Swaps in an antibody Fv against ribosomal protein uL29

The target was large ribosomal subunit protein uL29 from Methylococcus capsulatus: MMKASELRAKQVEELKSTLMDLHREAFSLRMQKATGQLSHFHRIRAVRRDIARVNMVLAEKGGKV

The starting Fv, numbered sequentially along its heavy (H:) and light (L:) chains, was: VH: QVQLVQSGAEVKKPGSSVKVSCKASGGSLRYSAISWVRQAPGQGLEWMGWIRPFSGITNYAQKFQGRVIITADESSNTAYMELNSLKSEDTAVYYCAKHYYIFDSSSGNGYALVFLIWGQGTMVTVSS VL: DIVLTQTPLSLPVSLGDQASISCRSSQSLLDSNGNNLLHWYLQKPGQSPKLLIYKASNRFSGVPDRFSGSGSGTDFTLKISRVEAEDLGVYFCSQTTQSPPYTFGAGTKLELK

Folding the sequences together gives this model.
Amino acid sequence: MMKASELRAKQVEELKSTLMDLHREAFSLRMQKATGQLSHFHRIRAVRRDIARVNMVLAEKGGKV
Amino acid sequence: QVQLVQSGAEVKKPGSSVKVSCKASGGSLRYSAISWVRQAPGQGLEWMGWIRPFSGITNYAQKFQGRVIITADESSNTAYMELNSLKSEDTAVYYCAKHYYIFDSSSGNGYALVFLIWGQGTMVTVSS
Amino acid sequence: DIVLTQTPLSLPVSLGDQASISCRSSQSLLDSNGNNLLHWYLQKPGQSPKLLIYKASNRFSGVPDRFSGSGSGTDFTLKISRVEAEDLGVYFCSQTTQSPPYTFGAGTKLELK
């Protein structure tokens, strides 16, 4: 789980790169679920929570992906 | 800033295997994609494959398909590259590199993947 | 696979010279947004590669303005306006299209005459 304090210490450009990583991770997990290869479904929720947290910090900083 | 520290140099015989580690400090590899890139002496860089550590999804260059296995251990914050059935032409420095998505509005919209953070390299020598 | 062809492979210079390195791609590196997914790295002796230029013409943070990149589609150039000792090493072009494999040029060794 990513902590908001750690995210707030990052520059906007790094947060945008992190958000791209998270979106690619979310896609990978959805594909694993759709093909029956995902054994740890809680991982999808963890990624969604971290995406929401990164977006919250970006909005605080006035940034946009 | 994230640093990638790789395992030490190895000398191997043809037909054997090598497993190189790439440990991150100063940040988690959890959601990062990690590539492995090699460089034969006096030669250019050759991309081998990548892993996304959290999902475990990999992508291998066709040249290495069937011989390379890239894995990661989230708990140790370490990625691994194993190359099997070694030949003398596999003698090279092996690098891990963290993916970074870079955006710059001055040249247009959108992200580009670059390899921003590299490990120090691991020399693997294959000789009889 | 996208082949990147660099010329020259060796570029002897004197300090203060202008240097020019070419990278030609076997297919267009433009993405749908008009970005050229061609990047330049410098590898100094005994070191790992370091990013210099991304998306053909953008200097990465901390890279001196004597480095400039240009080109589009299939033909790209890296120029160094006045070579300094710290610029010596091997320069690689690299492409990162949306579909791997990601590929590199063979490298151009910038060395003193």
């Amino acid at each position: 789980m990513m902590k908001a304090s750690e995210l707030r210490a990052k520059q906007v450009e790094e947060l945008k790169s992190t958000l791209m990583d998270l979106h690619r991770e979310a896609f990978s997990l959805r594909m694993q679920k759709a093909t029956g290869q995902l054994s740890h479904f809680h991982r999808i929720r963890a990624v969604r929570r971290d995406i929401a947290r990164v977006n919250m910090v970006l909005a605080e900083k006035g940034g946009k992906v | 800033q994230v640093q990638l520290v790789q395992s030490g140099a190895e000398v191997k015989k043809p037909g054997s295997s090598v497993k190189v580690s790439c440990k991150a400090s100063g940040g988690s590899l959890r959601y990062s994609a990690i590539s492995w890139v090699r460089q034969a002496p006096g030669q250019g860089l050759e991309w081998m494959g990548w892993i996304r550590p959290f999902s475990g999804i990999t992508n291998y260059a066709q040249k290495f398909q069937g011989r390379v296995i890239i894995t990661a251990d989230e708990s140790s914050n370490t990625a691994y590259m194993e190359l099997n059935s070694l030949k003398s032409e596999d003698t090279a420095v092996y690098y891990c590199a963290k993916h970074y998505y870079i955006f710059d509005s001055s040249s247009g919209n959108g992200y580009a993947l670059v390899f921003l953070i590299w490990g120090q390299g691991t020399m693997v020598t294959v000789s009889s | 696979d996208i082949v990147l062809t660099q010329t020259p492979l060796s570029l002897p210079v004197s300090l203060g010279d202008q240097a020019s390195i070419s990278c030609r791609s076997s297919q267009s590196l433009l993405d749908s947004n008009g970005n050229n997914l061609l990047h330049w790295y410098l590898q100094k002796p005994g070191q790992s590669p370091k990013l210099l230029i991304y998306k053909a013409s953008n200097r990465f943070s901390g890279v001196p303005d004597r480095f400039s990149g240009s080109g589009s589609g299939t033909d790209f150039t890296l120029k160094i306006s006045r070579v300094e000792a710290e610029d010596l090493g091997v320069y690689f072009c690299s492409q990162t299209t949306q579909s791997p494999p990601y590929t590199f040029g063979a490298g151009t060794k910038l060395e003193l005459k």

All structures and binding effects here are computed estimates that only experiments could confirm.

1. Here was the call for H:R52D: predicted binding was far down on the parent, our best design so far. In CDR-H2, the arginine had formed a salt bridge with target D21, hydrogen-bonded to its backbone and lain against the like-charged target R24. Aspartate probably turned attraction to D21 into repulsion, and no reliable pose emerged.

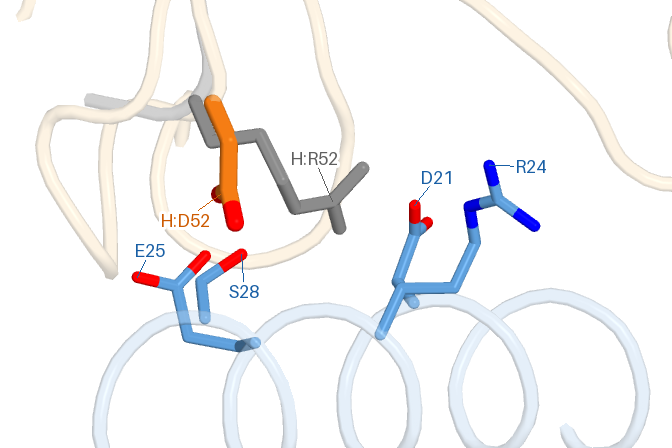
H:R52D overlaid on the parent's pose near target D21, R24 and E25, with the old side chain gray, the new one orange and target residues blue. Throughout, dashed lines are the polar contacts of just the one model drawn; the description keeps to bonds found in a majority of the models.

2. When we introduced H:Y100K, we saw much looser predicted binding. This CDR-H3 tyrosine had rested on target S17. Lysine might seem suited to the nearby acidic residues, but the variant could not be placed with confidence, hinting that the ring mattered more than a complementary charge.

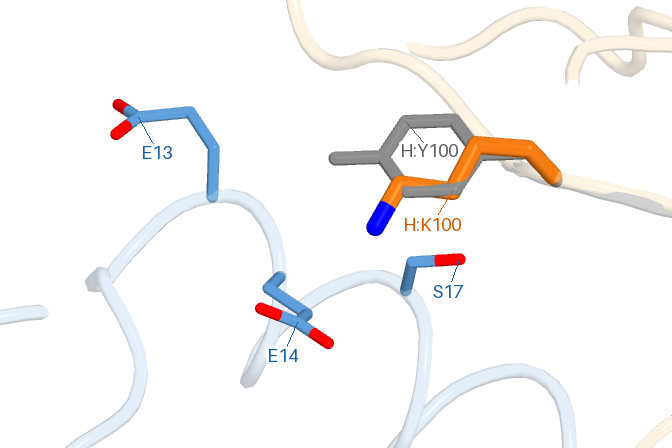
H:Y100K overlaid on the parent's pose near target E13, E14 and S17.

3. The likely effect of H:S55R/H:Y100N was that binding got much weaker. The CDR-H2 serine had hydrogen-bonded to target E25 and Q32 and touched L29. The design put a bulky residue there while also removing the ring from target S17, and without a dependable pose we could not separate the effects.

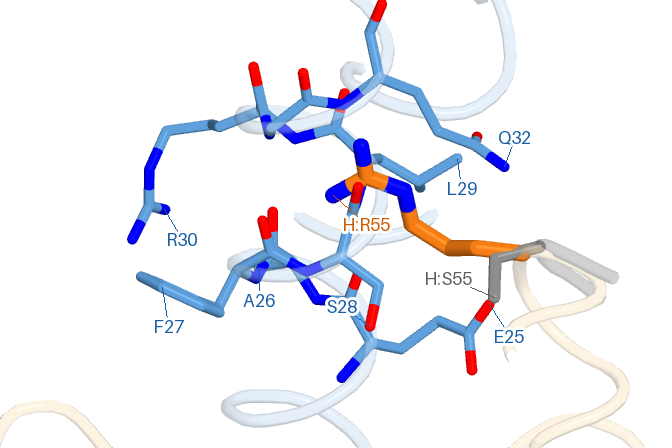
H:S55R overlaid on the parent's pose near target E25, S28, L29 and Q32.

4. Within the binder, the H:Y31I/H:Y100K change sharply decreased predicted affinity and left the pose uncertain. H:Y31, in CDR-H1, had nestled among target M2, L22, E25 and V47 and hydrogen-bonded to D50. Isoleucine lacks that hydroxyl, but since H:Y100K was so damaging alone, we learned little about position H:31.

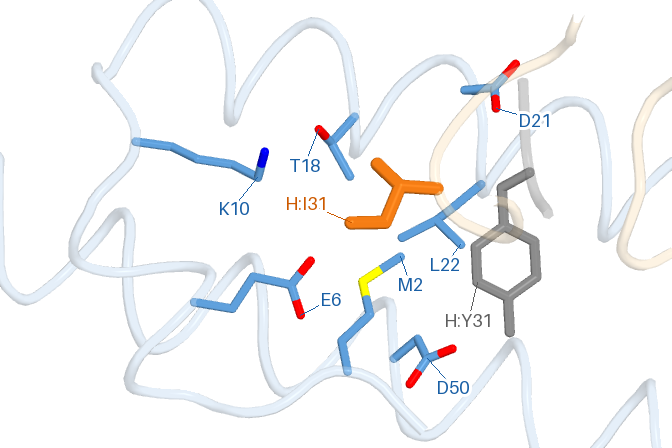
H:Y31I with target M2, L22 and D50 among its surroundings.

5. The complex with the H:F54D/H:S55N variant was predicted to bind far less tightly than the parent, with no settled pose. The ring of H:F54, in CDR-H2, had covered target E25, L29, R43 and V47. A carboxylate plausibly suited that partly greasy patch poorly, though asparagine may also have upset the serine's hydrogen bonds.

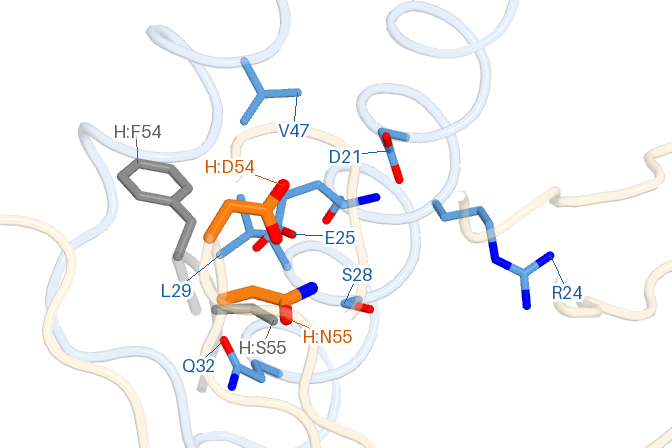
H:F54D/H:S55N overlaid on the parent's pose near target E25, L29, Q32 and V47.

6. The call for H:Y101P was that predicted binding stayed flat. This CDR-H3 tyrosine had spanned target S17, M20, D21 and R24, hydrogen-bonding to R24. Proline lost R24 but kept the backbone hydrogen bond to S17 and the packing on M20 and D21. Meanwhile, H:Y100 gained a hydrogen bond to S17 and H:L113 met R24, perhaps compensating. We kept the parent.

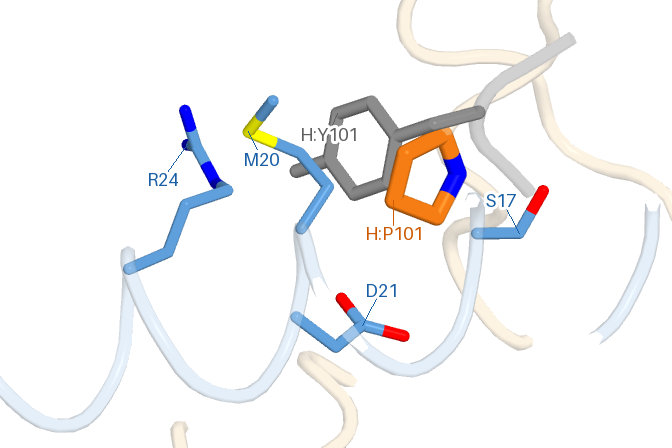
H:Y101P beside target S17, M20, D21 and R24.

7. On introducing H:R52N, we saw far looser binding in the prediction, and no trustworthy pose. Asparagine is neutral, so repulsion could not be the whole story at this position. Losing arginine's reach and its salt bridge to target D21 would account for both this design and the aspartate one.

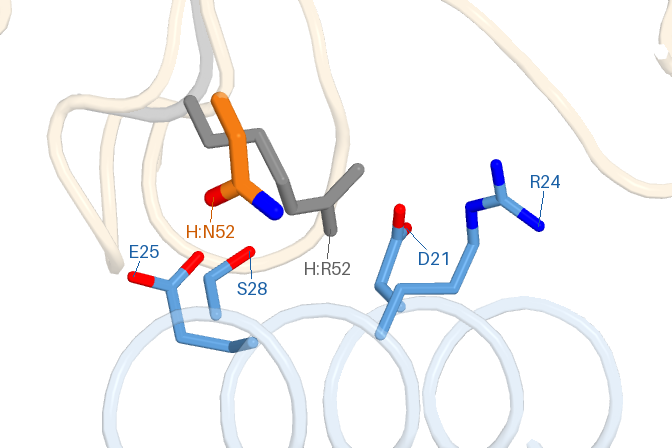
H:R52N overlaid on the parent's pose near target D21, R24 and E25.

8. The expected effect of H:R52I/H:Y101R was much weaker binding, and the pose was unresolved. Isoleucine could not pair with target D21, while the new arginine replaced a ring that had lain against positively charged target R24. The earlier swaps at H:52 suggested that the missing salt bridge could suffice, but neither of these was tested alone.

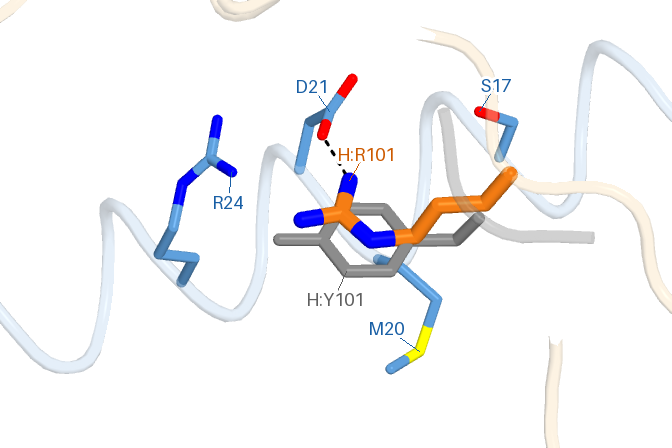
H:Y101R beside target S17, M20, D21 and R24.

9. The H:S55L change greatly decreased the binder's computed affinity, leaving no credible pose. Leucine might have been expected to suit target L29, which the serine had touched. However, it is larger and has no hydroxyl to offer target E25, so this spot seemed to need a small polar residue.

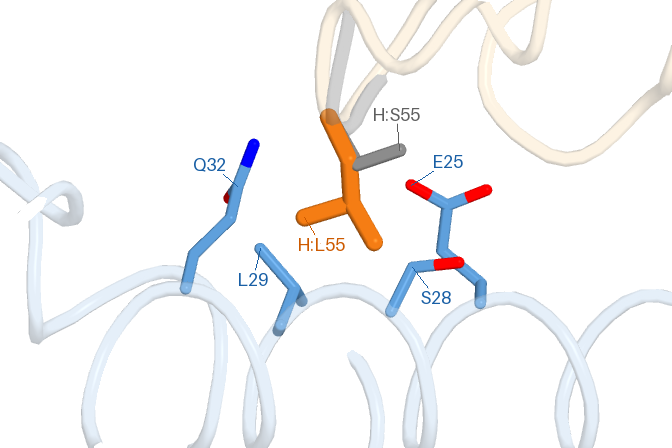
H:S55L overlaid on the parent's pose near target E25, S28, L29 and Q32.

10. The H:F54R variant was modelled to bind less tightly than the parent. Arginine kept contact with target E25 but gave up L29, R43 and V47, and the pose shifted. H:Y31 lost target E25, V47 and its hydrogen bond to D50, bonding to E6 instead. New backbone hydrogen bonds, from H:A33 to target D21 and H:S55 to R43, apparently could not replace the ring's packing.

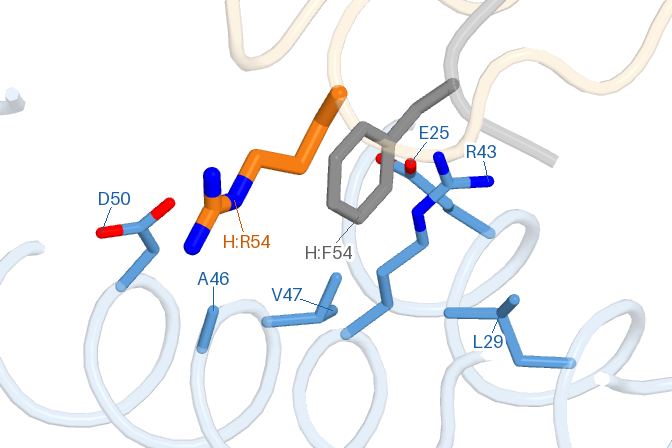
H:F54R beside target E25, L29, R43 and V47.

11. Here was the call for H:Y100F: predicted binding was up. Tyrosine had packed against target S17, whereas phenylalanine lay against both E14 and S17. Dropping the hydroxyl may have let the ring sit more snugly along the helix. This design became the parent.

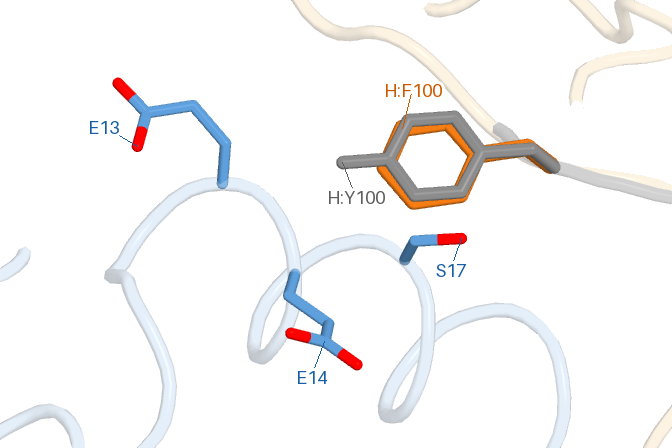
H:Y100F beside target E13, E14 and S17.

12. When we introduced H:S107G/L:S99D, we saw tighter predicted binding. Neither serine, in CDR-H3 and CDR-L3 respectively, had held a lasting contact with the target. Afterward, the glycine only grazed target K64 and the aspartate still had no steady partner. Contacts did not explain the gain, though glycine may have eased the loop's shape. Both swaps passed into the new parent.

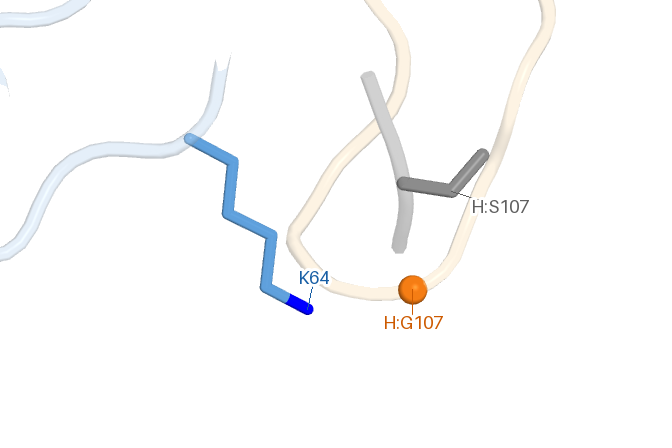
H:S107G near target K64.

13. The likely effect of H:S106H was that binding got neither stronger nor weaker. Neither serine nor histidine engaged the target consistently from this CDR-H3 position, so the larger side chain apparently added nothing. The parent stayed.

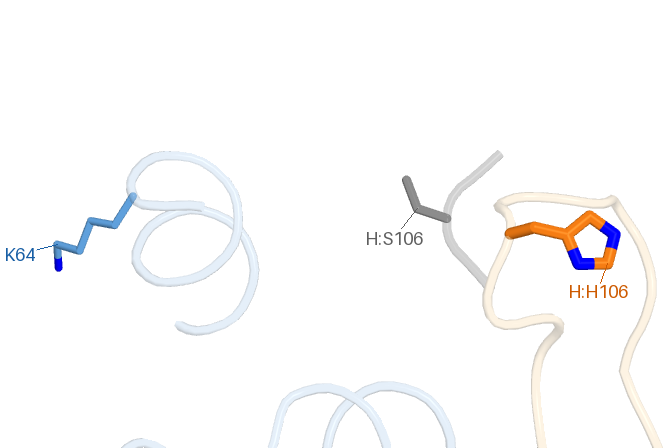
H:S106H near target K64.

14. Within the binder, the L:L30V change left predicted affinity essentially unaltered. This CDR-L1 position lay away from the target with either residue. A hydrogen bond that the parent made between H:Y111 and target R24 disappeared at no evident cost, and we did not carry the swap forward.

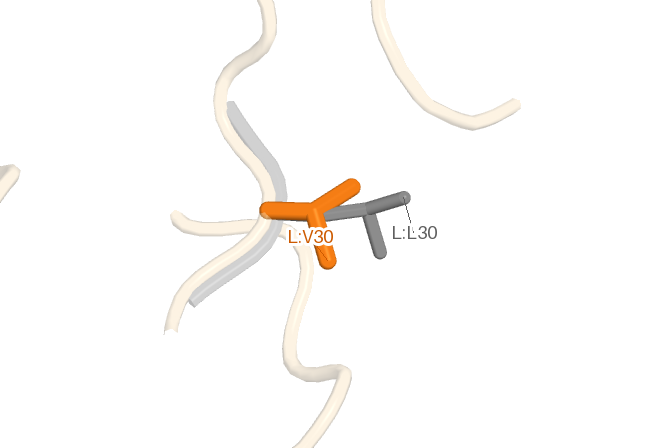
L:L30V, with no target residue close enough to be drawn.

15. The complex with H:F54L/H:S55M was predicted to bind less tightly than the parent. Leucine retained target E25 and R43 but not L29 or V47. Methionine leaned on L29 and R43 but lost the serine's hydrogen bonds to E25 and Q32. The salt bridge from H:R52 to target D21 also went, as did H:Y31's contact with E25 and H:Y111's bond to R24. Together, the swaps seemed to unsettle CDR-H2 and its neighbors.

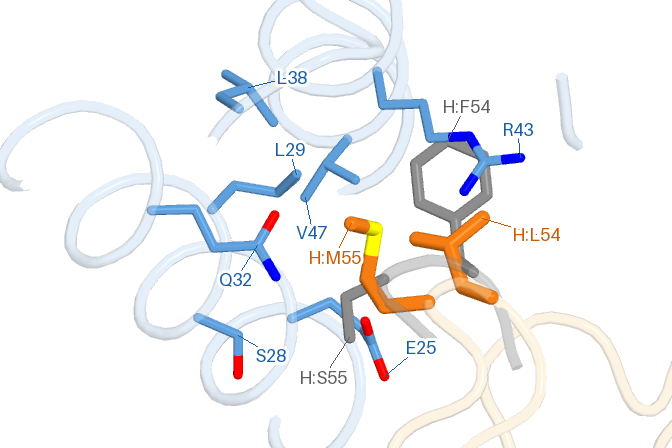
H:F54L/H:S55M beside target E25, L29, Q32, R43 and V47.

16. The call for H:F100L was that computed binding went down. Leucine still touched target S17 but no longer reached E14. Being hydrophobic was apparently not enough, and with the lysine result in mind, a broad, flat ring looked like the better fit.

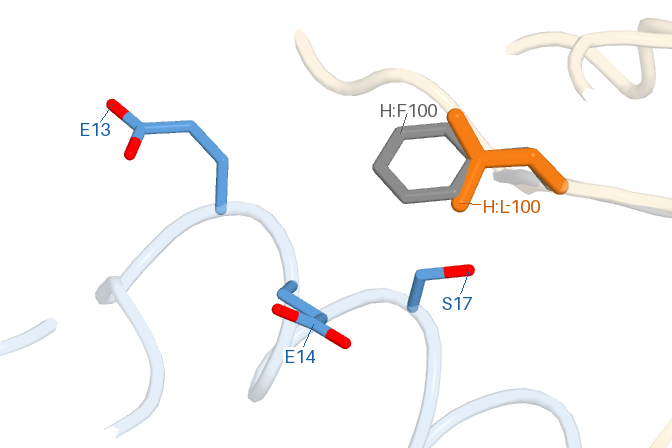
H:F100L beside target E13, E14 and S17.

17. With H:F103H introduced, we saw steady predicted binding. In the parent, this CDR-H3 phenylalanine had lain against target K16 and M20. Histidine kept only K16, which suggested that this contact with M20 was dispensable. We retained the phenylalanine.

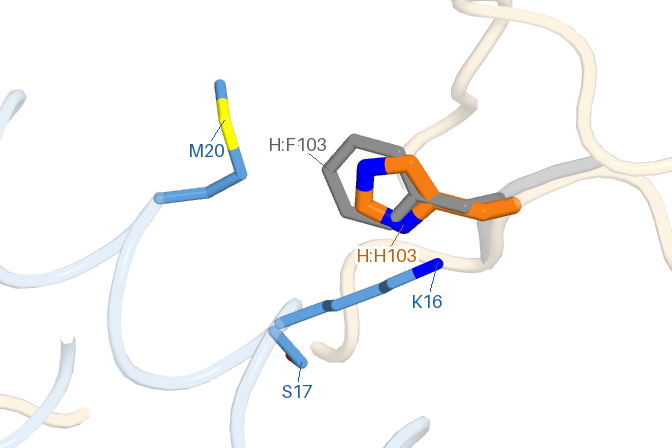
H:F103H beside target K16, S17 and M20.

18. The expected effect of H:F100Y/L:D99S was binding about as strong as the parent's. Tyrosine kept target S17 but lost E14, the light-chain position still had no steady contact, and H:Y111 lost its bond to target R24. These reversions left H:S107G as the only difference from the start. That pointed to the glycine as the useful swap in design 12, and suggested that phenylalanine's advantage was limited once glycine was present. The parent was kept.

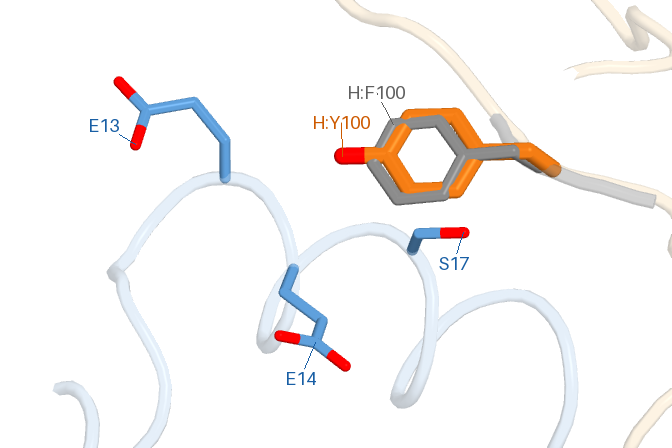
H:F100Y beside target E13, E14 and S17.

The best overall was design 12, carrying H:Y100F/H:S107G/L:S99D. It was predicted to bind far better than the start, with moderate confidence in the modelled interface.

Its sequence was: VH: QVQLVQSGAEVKKPGSSVKVSCKASGGSLRYSAISWVRQAPGQGLEWMGWIRPFSGITNYAQKFQGRVIITADESSNTAYMELNSLKSEDTAVYYCAKHFYIFDSSGGNGYALVFLIWGQGTMVTVSS VL: DIVLTQTPLSLPVSLGDQASISCRSSQSLLDSNGNNLLHWYLQKPGQSPKLLIYKASNRFSGVPDRFSGSGSGTDFTLKISRVEAEDLGVYFCSQTTQDPPYTFGAGTKLELK

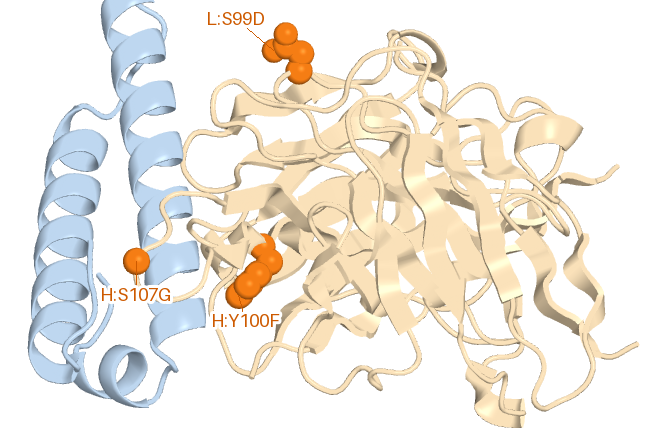
The final complex, with the target pale blue, the binder pale orange and side chains that differ from the start as orange spheres.

So what did this target want? The predictions favored a heavy-chain grip on its helices: arginine at H:52 to pair with target D21, phenylalanine at H:54 over target L29, R43 and V47, and a small polar serine at H:55 to hydrogen-bond with target E25. H:Y31 added broad packing and a hydrogen bond to target D50, although it was never swapped alone.

In CDR-H3, they favored an aromatic ring at H:100 against target S17, ideally phenylalanine reaching E14, and glycine at H:107 for reasons the contacts left unexplained. H:101 and H:103 touched the target but tolerated proline and histidine respectively, while the swaps at H:106 and L:30 made little difference.

The predictions argued against removing the H:52 arginine, putting bulk at H:55, or trading the rings at H:54 and H:100 for charged or aliphatic side chains, even where a nearby target charge made the swap look attractive.